# Nanobody replacements against UPF0102 protein tll1737

The target is UPF0102 protein tll1737 from Cyanophyceae.

Target sequence: MRHVGDRGEAVVAAWLQTQQCQILAQNWSCPWGELDIIACDPGGVVLFVEVKTRGSYNWDRDGLDAISPSKQRKLILAAQAFLESQPQWQEHPCRFDVALVRHQRGAYHLHHYLAQAFTLDSIK

Starting nanobody sequence: QVQLVESGGGLVQPGGSLRLSCAASGFTFSTFLETWVRQAPGKGPEWIATINADGFTDYADSTKGRFTISRDNAKNTLYLQMTSLKPEDTALYYCARLLLNLLGGPFRYYRGPGTQVTVSS

Predicted structure:
């Protein structure tokens, strides 16, 4: 079943595959949070990708809305839960990325991809 | 190589107390987040407690008020003080760490093999 957000996520997943990434999971959830896309790049880095979809030109900072500290915490706990459940990925380096998707006239396209959009030391 | 070794588990009566330790060695990374996790037979992992680099702590509802996470940086050791233990606390307890590369970039996840806690009459 697909929703508007799922269409944005599908665009990002397809784009990641053109970047030689393997999609490990989509919409992965646990009691503490949800991960939109989990992928592995050709260098073996596990990517936890948050997808933000906008249907207008109301992007405050060129679409670089900060992920709140509360959301960052949920993403970190979900990433840890994923790694605990998937031993084959536990020895891989990991990072958090943000994909900005624009929805216009029924079309979805990747507007911007922010590698390492936040790090663990940015959470206080 | 990074190694995490838990100790302090064992058999304890309901209402009892235990202190678990997690000794860490082999670090070339900054420790950012330290966590205790437990897994009962036939169940998935359950997060228990977290302590971050600044010393702020958070607890799962199931153990809040009974368990205390703490850290001794001089000994590179993480602790879980458990009190008022119940049979449902029976599980393998392990520590996990999210480590930041000293040069920046991707983080890494490490866990120990765990120590068994059994709460029964």
């Amino acid at each position: 079943m697909r929703h508007v957000g799922d269409r944005g996520e599908a665009v990002v997943a397809a784009w990641l595959q053109t970047q030689q990434c393997q999609i490990l999971a989509q919409n992965w959830s646990c009691p503490w949070g949800e991960l939109d896309i989990i992928a592995c790049d050709p260098g073996g880095v596990v990517l936890f990708v948050e997808v933000k979809t906008r249907g207008s030109y109301n992007w405050d900072r060129d679409g670089l809305d900060a992920i709140s500290p509360s959301k960052q915490r949920k993403l970190i706990l979900a990433a840890q839960a994923f790694l605990e459940s998937q031993p084959q990925w536990q020895e891989h380096p990991c990072r958090f990325d943000v994909a900005l998707v624009r929805h216009q006239r029924g079309a979805y396209h990747l507007h911007h991809y922010l590698a390492q959009a936040f790090t663990l030391d940015s959470i206080k | 190589q990074v190694q995490l070794v838990e100790s302090g588990g064992g058999l304890v009566q309901p209402g009892g107390s235990l202190r678990l330790s997690c000794a860490a060695s082999g670090f070339t990374f900054s420790t950012f987040l330290e966590t205790w996790v437990r897994q009962a037979p036939g169940k998935g992992p359950e997060w228990i407690a977290t302590i971050n680099a600044d010393g702020f702590t958070d607890y799962a509802d199931s153990t809040k008020g009974r368990f205390t996470i703490s850290r001794d940086n001089a000994k590179n050791t993480l602790y879980l003080q458990m009190t008022s233990l119940k049979p449902e606390d029976t599980a393998l307890y392990y520590c996990a760490r999210l480590l930041l590369n000293l040069l920046g970039g991707p983080f890494r996840y490490y866990r120990g093999p765990g120590t068994q806690v059994t709460v029964s009459s």

All structures and binding effects described here are computed, not measured.

## 1. p.Leu98Ser

Q: Does p.Leu98Ser, in the nanobody's CDR3, hurt or help predicted binding?

A: It hurts greatly. In the parent, the best design so far, Leu98 rests against target Leu120. The mutant cannot be placed reliably, perhaps because small, polar serine cannot supply that hydrophobic contact.

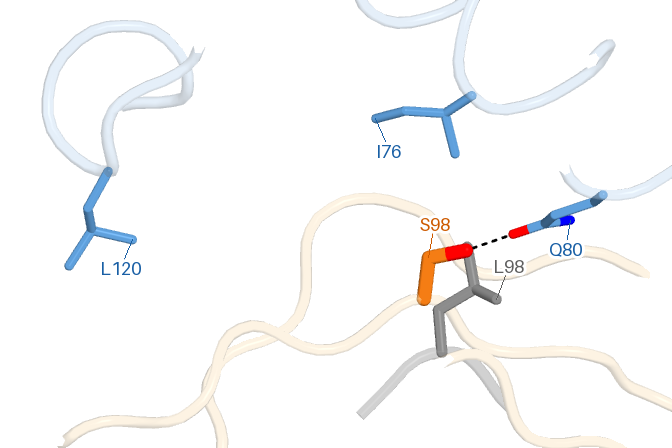
p.Leu98Ser, with the old side chain gray, the new one orange, and target Ile76, Gln80 and Leu120 blue. Each close-up shows one of several predicted models, with close polar atoms joined by dashes; a bond that most other predictions lack is treated as absent in the text.

## 2. p.Arg108Asn

Q: Does the CDR3 mutant p.Arg108Asn lose or gain affinity relative to the parent?

A: It loses much predicted affinity. Arg108 hydrogen-bonds to the backbone of target Glu91 and lies against target Pro93. Asparagine may be too short to do both, though the mutant's placement is uncertain.

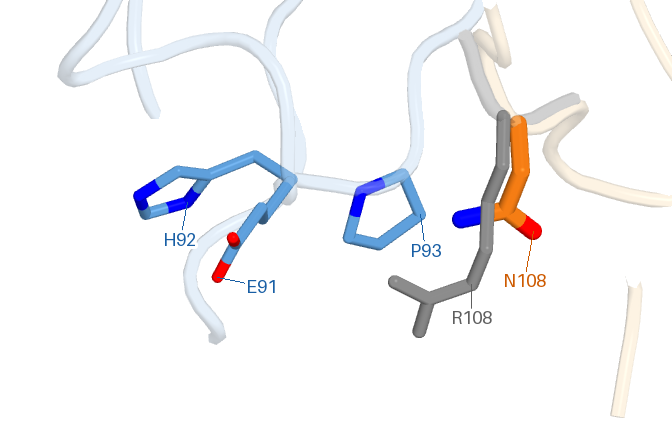
p.Arg108Asn beside target Glu91, His92 and Pro93.

## 3. p.Leu98Pro

Q: Before p.Leu98Pro goes on the order sheet, does it hurt binding?

A: Yes, predicted binding suffers badly, and no dependable complex emerges. Like serine, proline lacks leucine's reach toward target Leu120, and it may also distort the CDR3 backbone.

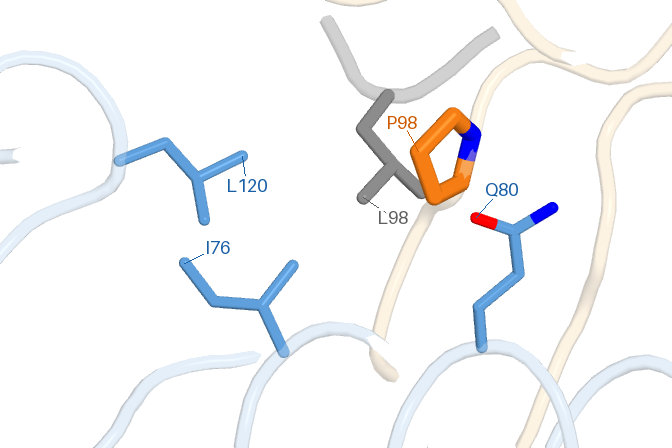
p.Leu98Pro overlaid on the parent's pose, with target Ile76, Gln80 and Leu120.

## 4. p.Phe56Gln

Q: Does p.Phe56Gln, in CDR2, hurt or help predicted binding?

A: Neither. Phe56 has no stable partner in this parent, and glutamine only grazes target Arg73. Elsewhere, binder Trp47 gains target Leu77 while binder Leu100 loses target Leu120. The parent stays.

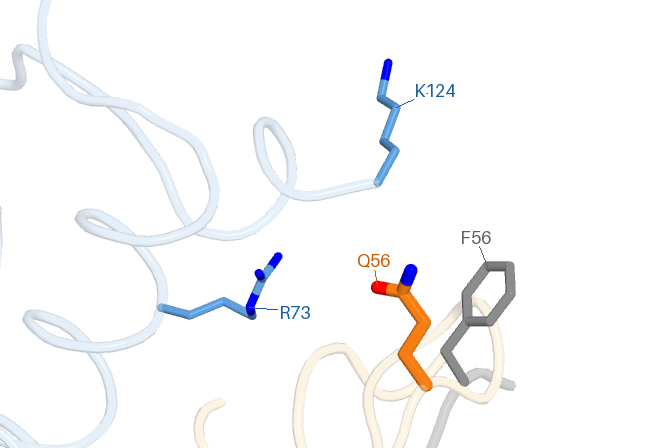
p.Phe56Gln with target Arg73 and Lys124.

## 5. p.Asp54Glu + p.Leu98Tyr + p.Arg108Phe

Q: Does p.Asp54Glu + p.Leu98Tyr + p.Arg108Phe lose or gain affinity?

A: It loses predicted affinity. Asp54 in CDR2 only brushes target Lys124, whereas the CDR3 replacements alter residues that meet target Leu120, Glu91 and Pro93. Those are likelier causes, but none is isolated and the new contacts are uncertain.

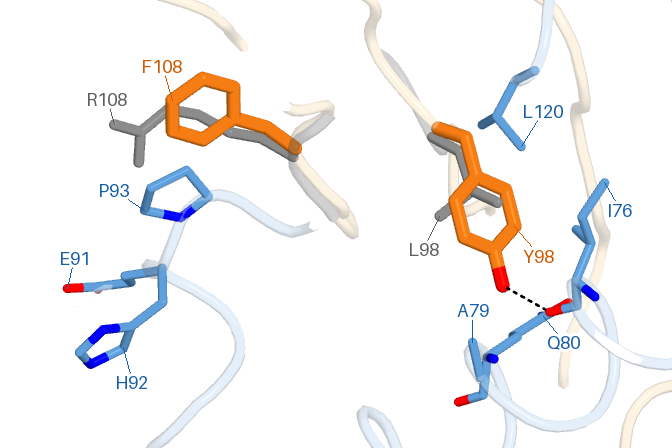
p.Leu98Tyr + p.Arg108Phe with target residues including Gln80, Glu91, Pro93 and Leu120.

## 6. p.Phe107Val

Q: Before ordering p.Phe107Val, in CDR3, should we expect it to hurt binding?

A: Yes, predicted binding suffers. Phe107 nestles among target Phe48, Cys94, Arg95, Phe96 and Leu120, with a backbone-to-backbone hydrogen bond to Cys94. Valine probably underfills this largely hydrophobic site, although the mutant has no trustworthy placement.

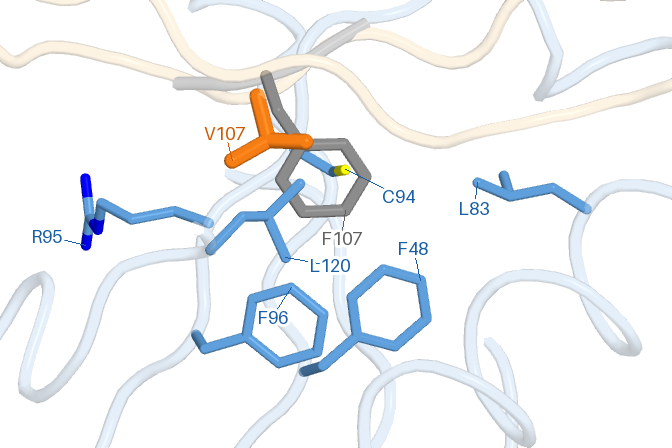
p.Phe107Val with target residues including Phe48, Cys94, Phe96 and Leu120.

## 7. p.Phe107Tyr

Q: Does p.Phe107Tyr hurt or help predicted binding?

A: It hurts. Tyrosine keeps the bond to target Cys94 and adds hydrogen bonds to the target backbone at Phe118 and Leu120, but loses target Phe48 and Arg95. Contacts of binder Leu98 and Leu100 also change. Accommodating the hydroxyl seems to pull the ring from its preferred seat.

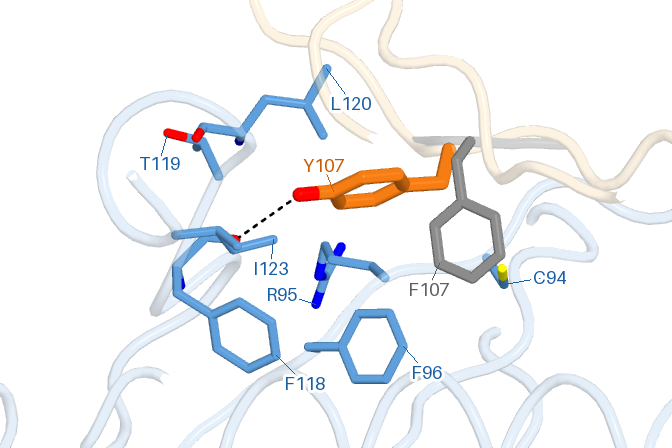
p.Phe107Tyr with target residues including Cys94, Phe96, Phe118 and Leu120.

## 8. p.Asp58Gln + p.Phe107Tyr + p.Tyr109Ser

Q: Does p.Asp58Gln + p.Phe107Tyr + p.Tyr109Ser lose or gain affinity?

A: Predicted affinity falls sharply, leaving no reliable pose. In the parent, CDR2's Asp58 forms a salt bridge with target Arg73, and CDR3's Tyr109 lies across target Gln80, Leu83, Glu84 and Gln90. The loss exceeds that of p.Phe107Tyr alone, suggesting an added cost from removing the charge, the Tyr109 ring or both.

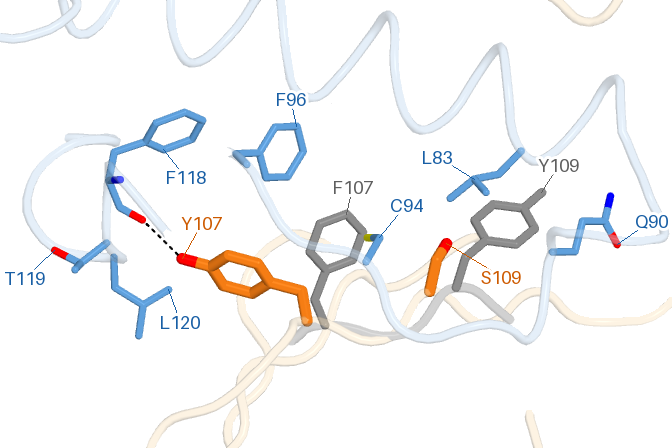
p.Phe107Tyr + p.Tyr109Ser with target residues including Leu83, Gln90, Cys94 and Phe96.

## 9. p.Pro106Leu

Q: Before p.Pro106Leu, in CDR3, goes on the order sheet, does it hurt binding?

A: No, it helps predicted binding greatly. Leucine keeps proline's contacts with target Val45, Pro93 and Cys94 and also reaches Arg95. The backbone of binder Gly105 gains a hydrogen bond to target Gln116. A longer hydrophobic side chain and a freer backbone may both contribute. This mutant becomes the parent.

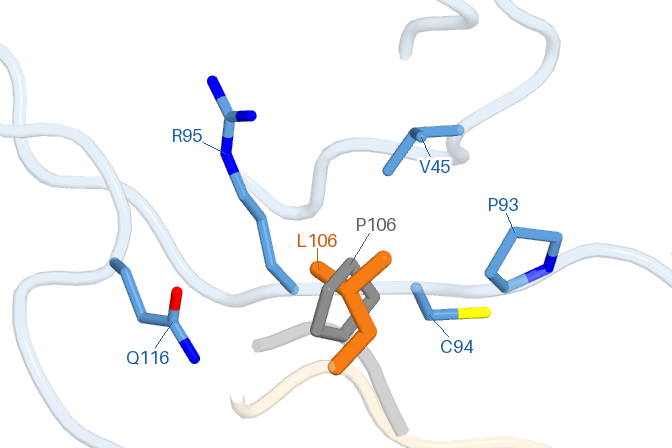
p.Pro106Leu with target Val45, Pro93, Cys94, Arg95 and Gln116.

## 10. p.Asp58Trp + p.Ala96His + p.Leu98Ser

Q: Does p.Asp58Trp + p.Ala96His + p.Leu98Ser hurt or help predicted binding?

A: It hurts greatly, and the binder shifts. Asp58 skims target Trp32 in this parent, while tryptophan finds no lasting partner. In CDR3, His96 hydrogen-bonds to target Glu84, replacing alanine's backbone bond to target Gln80. Ser98 loses target Leu120 and scarcely reaches Gln80, and binder Phe32, Val37 and Leu100 lose contacts too. The serine is a plausible cause, given mutant 1, but the others may contribute.

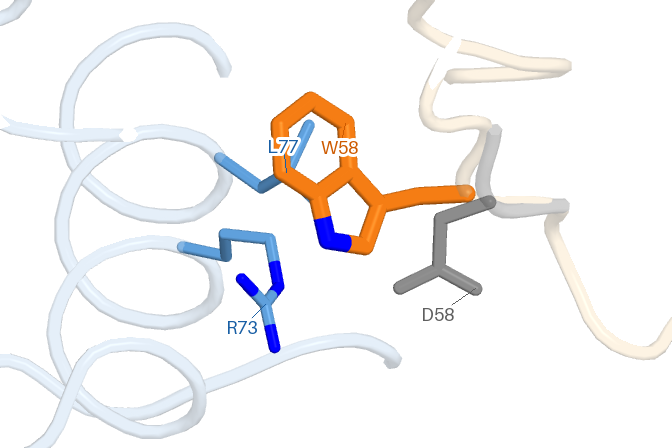
p.Asp58Trp with target Arg73 and Leu77, the parent overlaid on the new pose.

## 11. p.Tyr59Pro + p.Arg108Lys + p.Tyr109Thr

Q: Does p.Tyr59Pro + p.Arg108Lys + p.Tyr109Thr lose or gain affinity?

A: It loses much predicted affinity, and its contacts cannot be assigned. Lysine may not reproduce arginine's bond to target Glu91, and threonine lacks the ring that covers target Leu83 and its neighbours. Tyr59 makes no consistent contact, but proline could disturb CDR2. These effects cannot be separated.

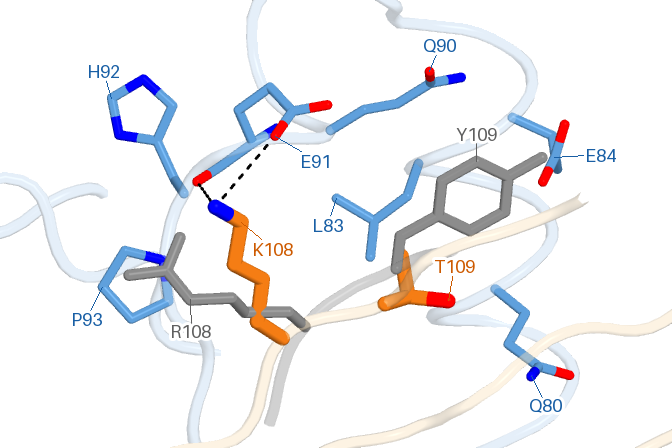
p.Arg108Lys + p.Tyr109Thr with target residues including Leu83, Glu84, Glu91 and Pro93.

## 12. p.Asn52Phe

Q: Before ordering p.Asn52Phe, in CDR2, should we expect it to hurt binding?

A: No, it helps predicted binding. Asparagine only brushes target Arg73, whereas phenylalanine settles against target Arg73, Leu77 and Leu120, probably burying more nonpolar surface. Binder Leu33 and Phe56 gain contacts and Tyr109 adds a hydrogen bond to target Glu84, while binder Val37, Leu100 and Gly105 give some up. This mutant becomes the parent.

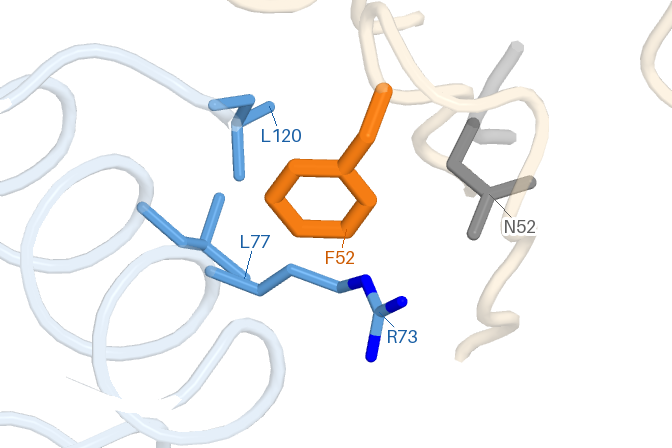
p.Asn52Phe with target Arg73, Leu77 and Leu120.

## 13. p.Leu33Ala + p.Asp58Tyr + p.Gly104Thr

Q: Does p.Leu33Ala + p.Asp58Tyr + p.Gly104Thr hurt or help predicted binding?

A: It helps. In CDR1, Leu33 meets target Ile76, Leu77 and Gln80; alanine merely grazes Ile76, but binder Thr35 now leans on Gln80. Tyr58 lies against target Arg73, where this parent's aspartate has no stable contact. In CDR3, Thr104 only skims target Gln116, losing glycine's backbone hydrogen bond. Less crowding or a ring beside arginine could explain the gain, but no replacement is isolated. All three carry forward.

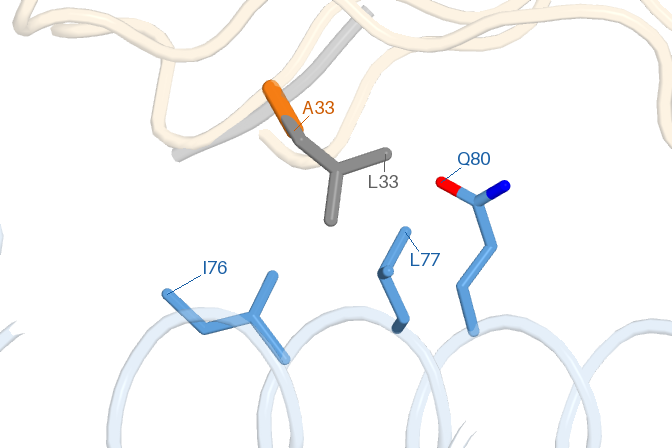
p.Leu33Ala with target Ile76, Leu77 and Gln80.

## 14. p.Phe52Met

Q: Does p.Phe52Met lose or gain affinity relative to the parent?

A: It loses predicted affinity. Both side chains meet target Arg73, Ile76 and Leu77, and changes elsewhere are mixed, so the contacts do not clearly explain the result. A rigid ring may fit better than a flexible chain.

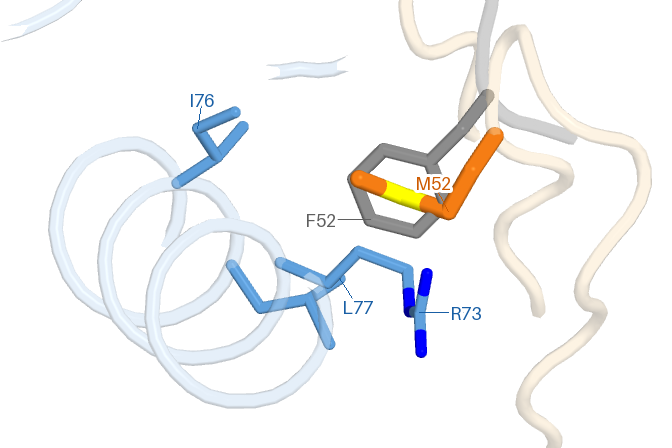
p.Phe52Met with target Arg73, Ile76 and Leu77.

## 15. p.Leu103Gly

Q: Before p.Leu103Gly, in CDR3, goes on the order sheet, does it hurt binding?

A: No, it is predicted to be essentially neutral. Neither residue engages the target consistently, which probably explains the tolerance. The parent keeps Leu103.

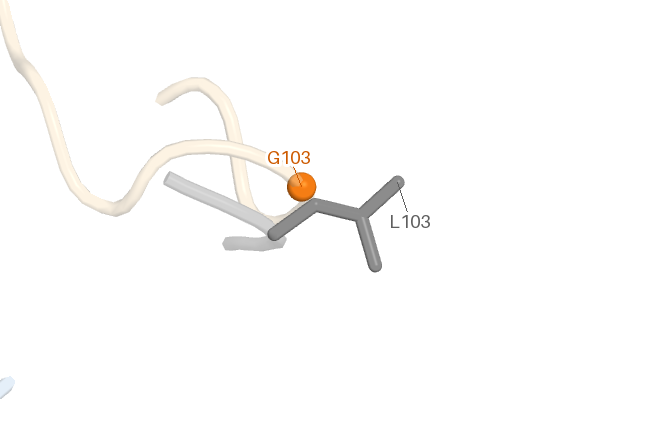
p.Leu103Gly, with no target residue close enough to draw.

## 16. p.Tyr109Asn

Q: Does p.Tyr109Asn, in CDR3, hurt or help predicted binding?

A: It hurts greatly. Tyr109 spans target Gln80, Leu83, Glu84 and Gln90 and hydrogen-bonds to Glu84. The mutant cannot be positioned with confidence; asparagine can form hydrogen bonds but probably lacks the necessary reach and surface.

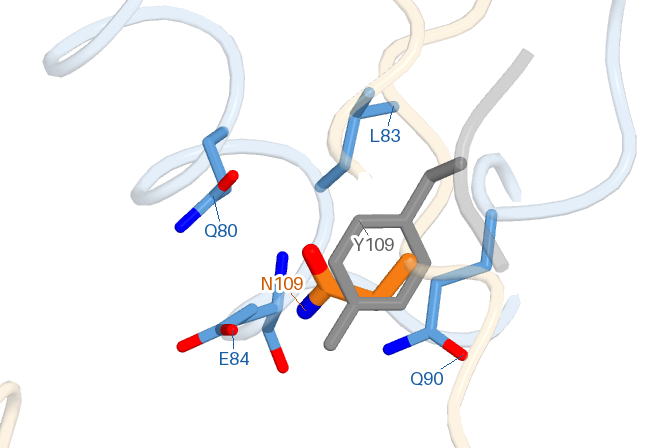
p.Tyr109Asn overlaid on the parent's pose, with target Gln80, Leu83, Glu84 and Gln90.

## What this target wants from a binder

The best design is mutant 13, carrying p.Leu33Ala + p.Asn52Phe + p.Asp58Tyr + p.Gly104Thr + p.Pro106Leu. Its predicted binding is far better than the start's, and its interface is modelled confidently.

Final sequence: QVQLVESGGGLVQPGGSLRLSCAASGFTFSTFAETWVRQAPGKGPEWIATIFADGFTYYADSTKGRFTISRDNAKNTLYLQMTSLKPEDTALYYCARLLLNLLTGLFRYYRGPGTQVTVSS

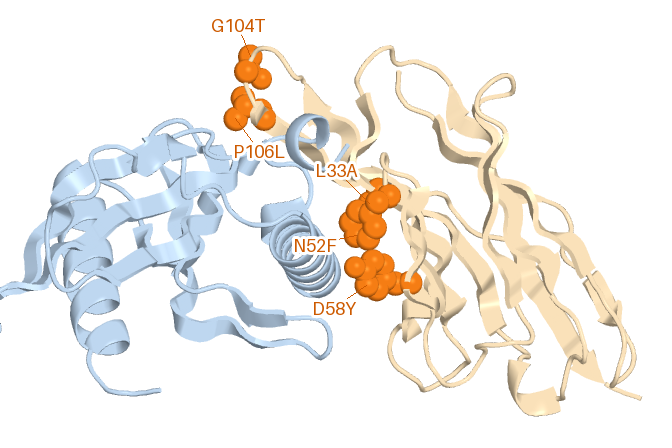
The final complex, with the target pale blue, the binder pale orange and side chains that differ from the start as orange spheres.

The predictions favor a CDR3 that follows target Pro93 to Phe96. On the binder, that means hydrophobic leucine at 106, phenylalanine at 107 with its backbone bonded to target Cys94, and arginine at 108 reaching the backbone of target Glu91. They also favor binder Leu98 and the broad ring of Tyr109 against the target helix bearing Gln80.

In CDR2, they favor aromatic side chains near target Arg73: phenylalanine at 52 and possibly tyrosine at 58, which is supported only in combination with binder Ala33 and Thr104. Binder positions 56 and 103 tolerate the replacements tried.

The predictions argue against shrinking binder residues 98, 107, 108 or 109. Even similar side chains, such as tyrosine at 107 or methionine at 52, lower expected affinity, and added hydrogen bonds need not make up for lost packing.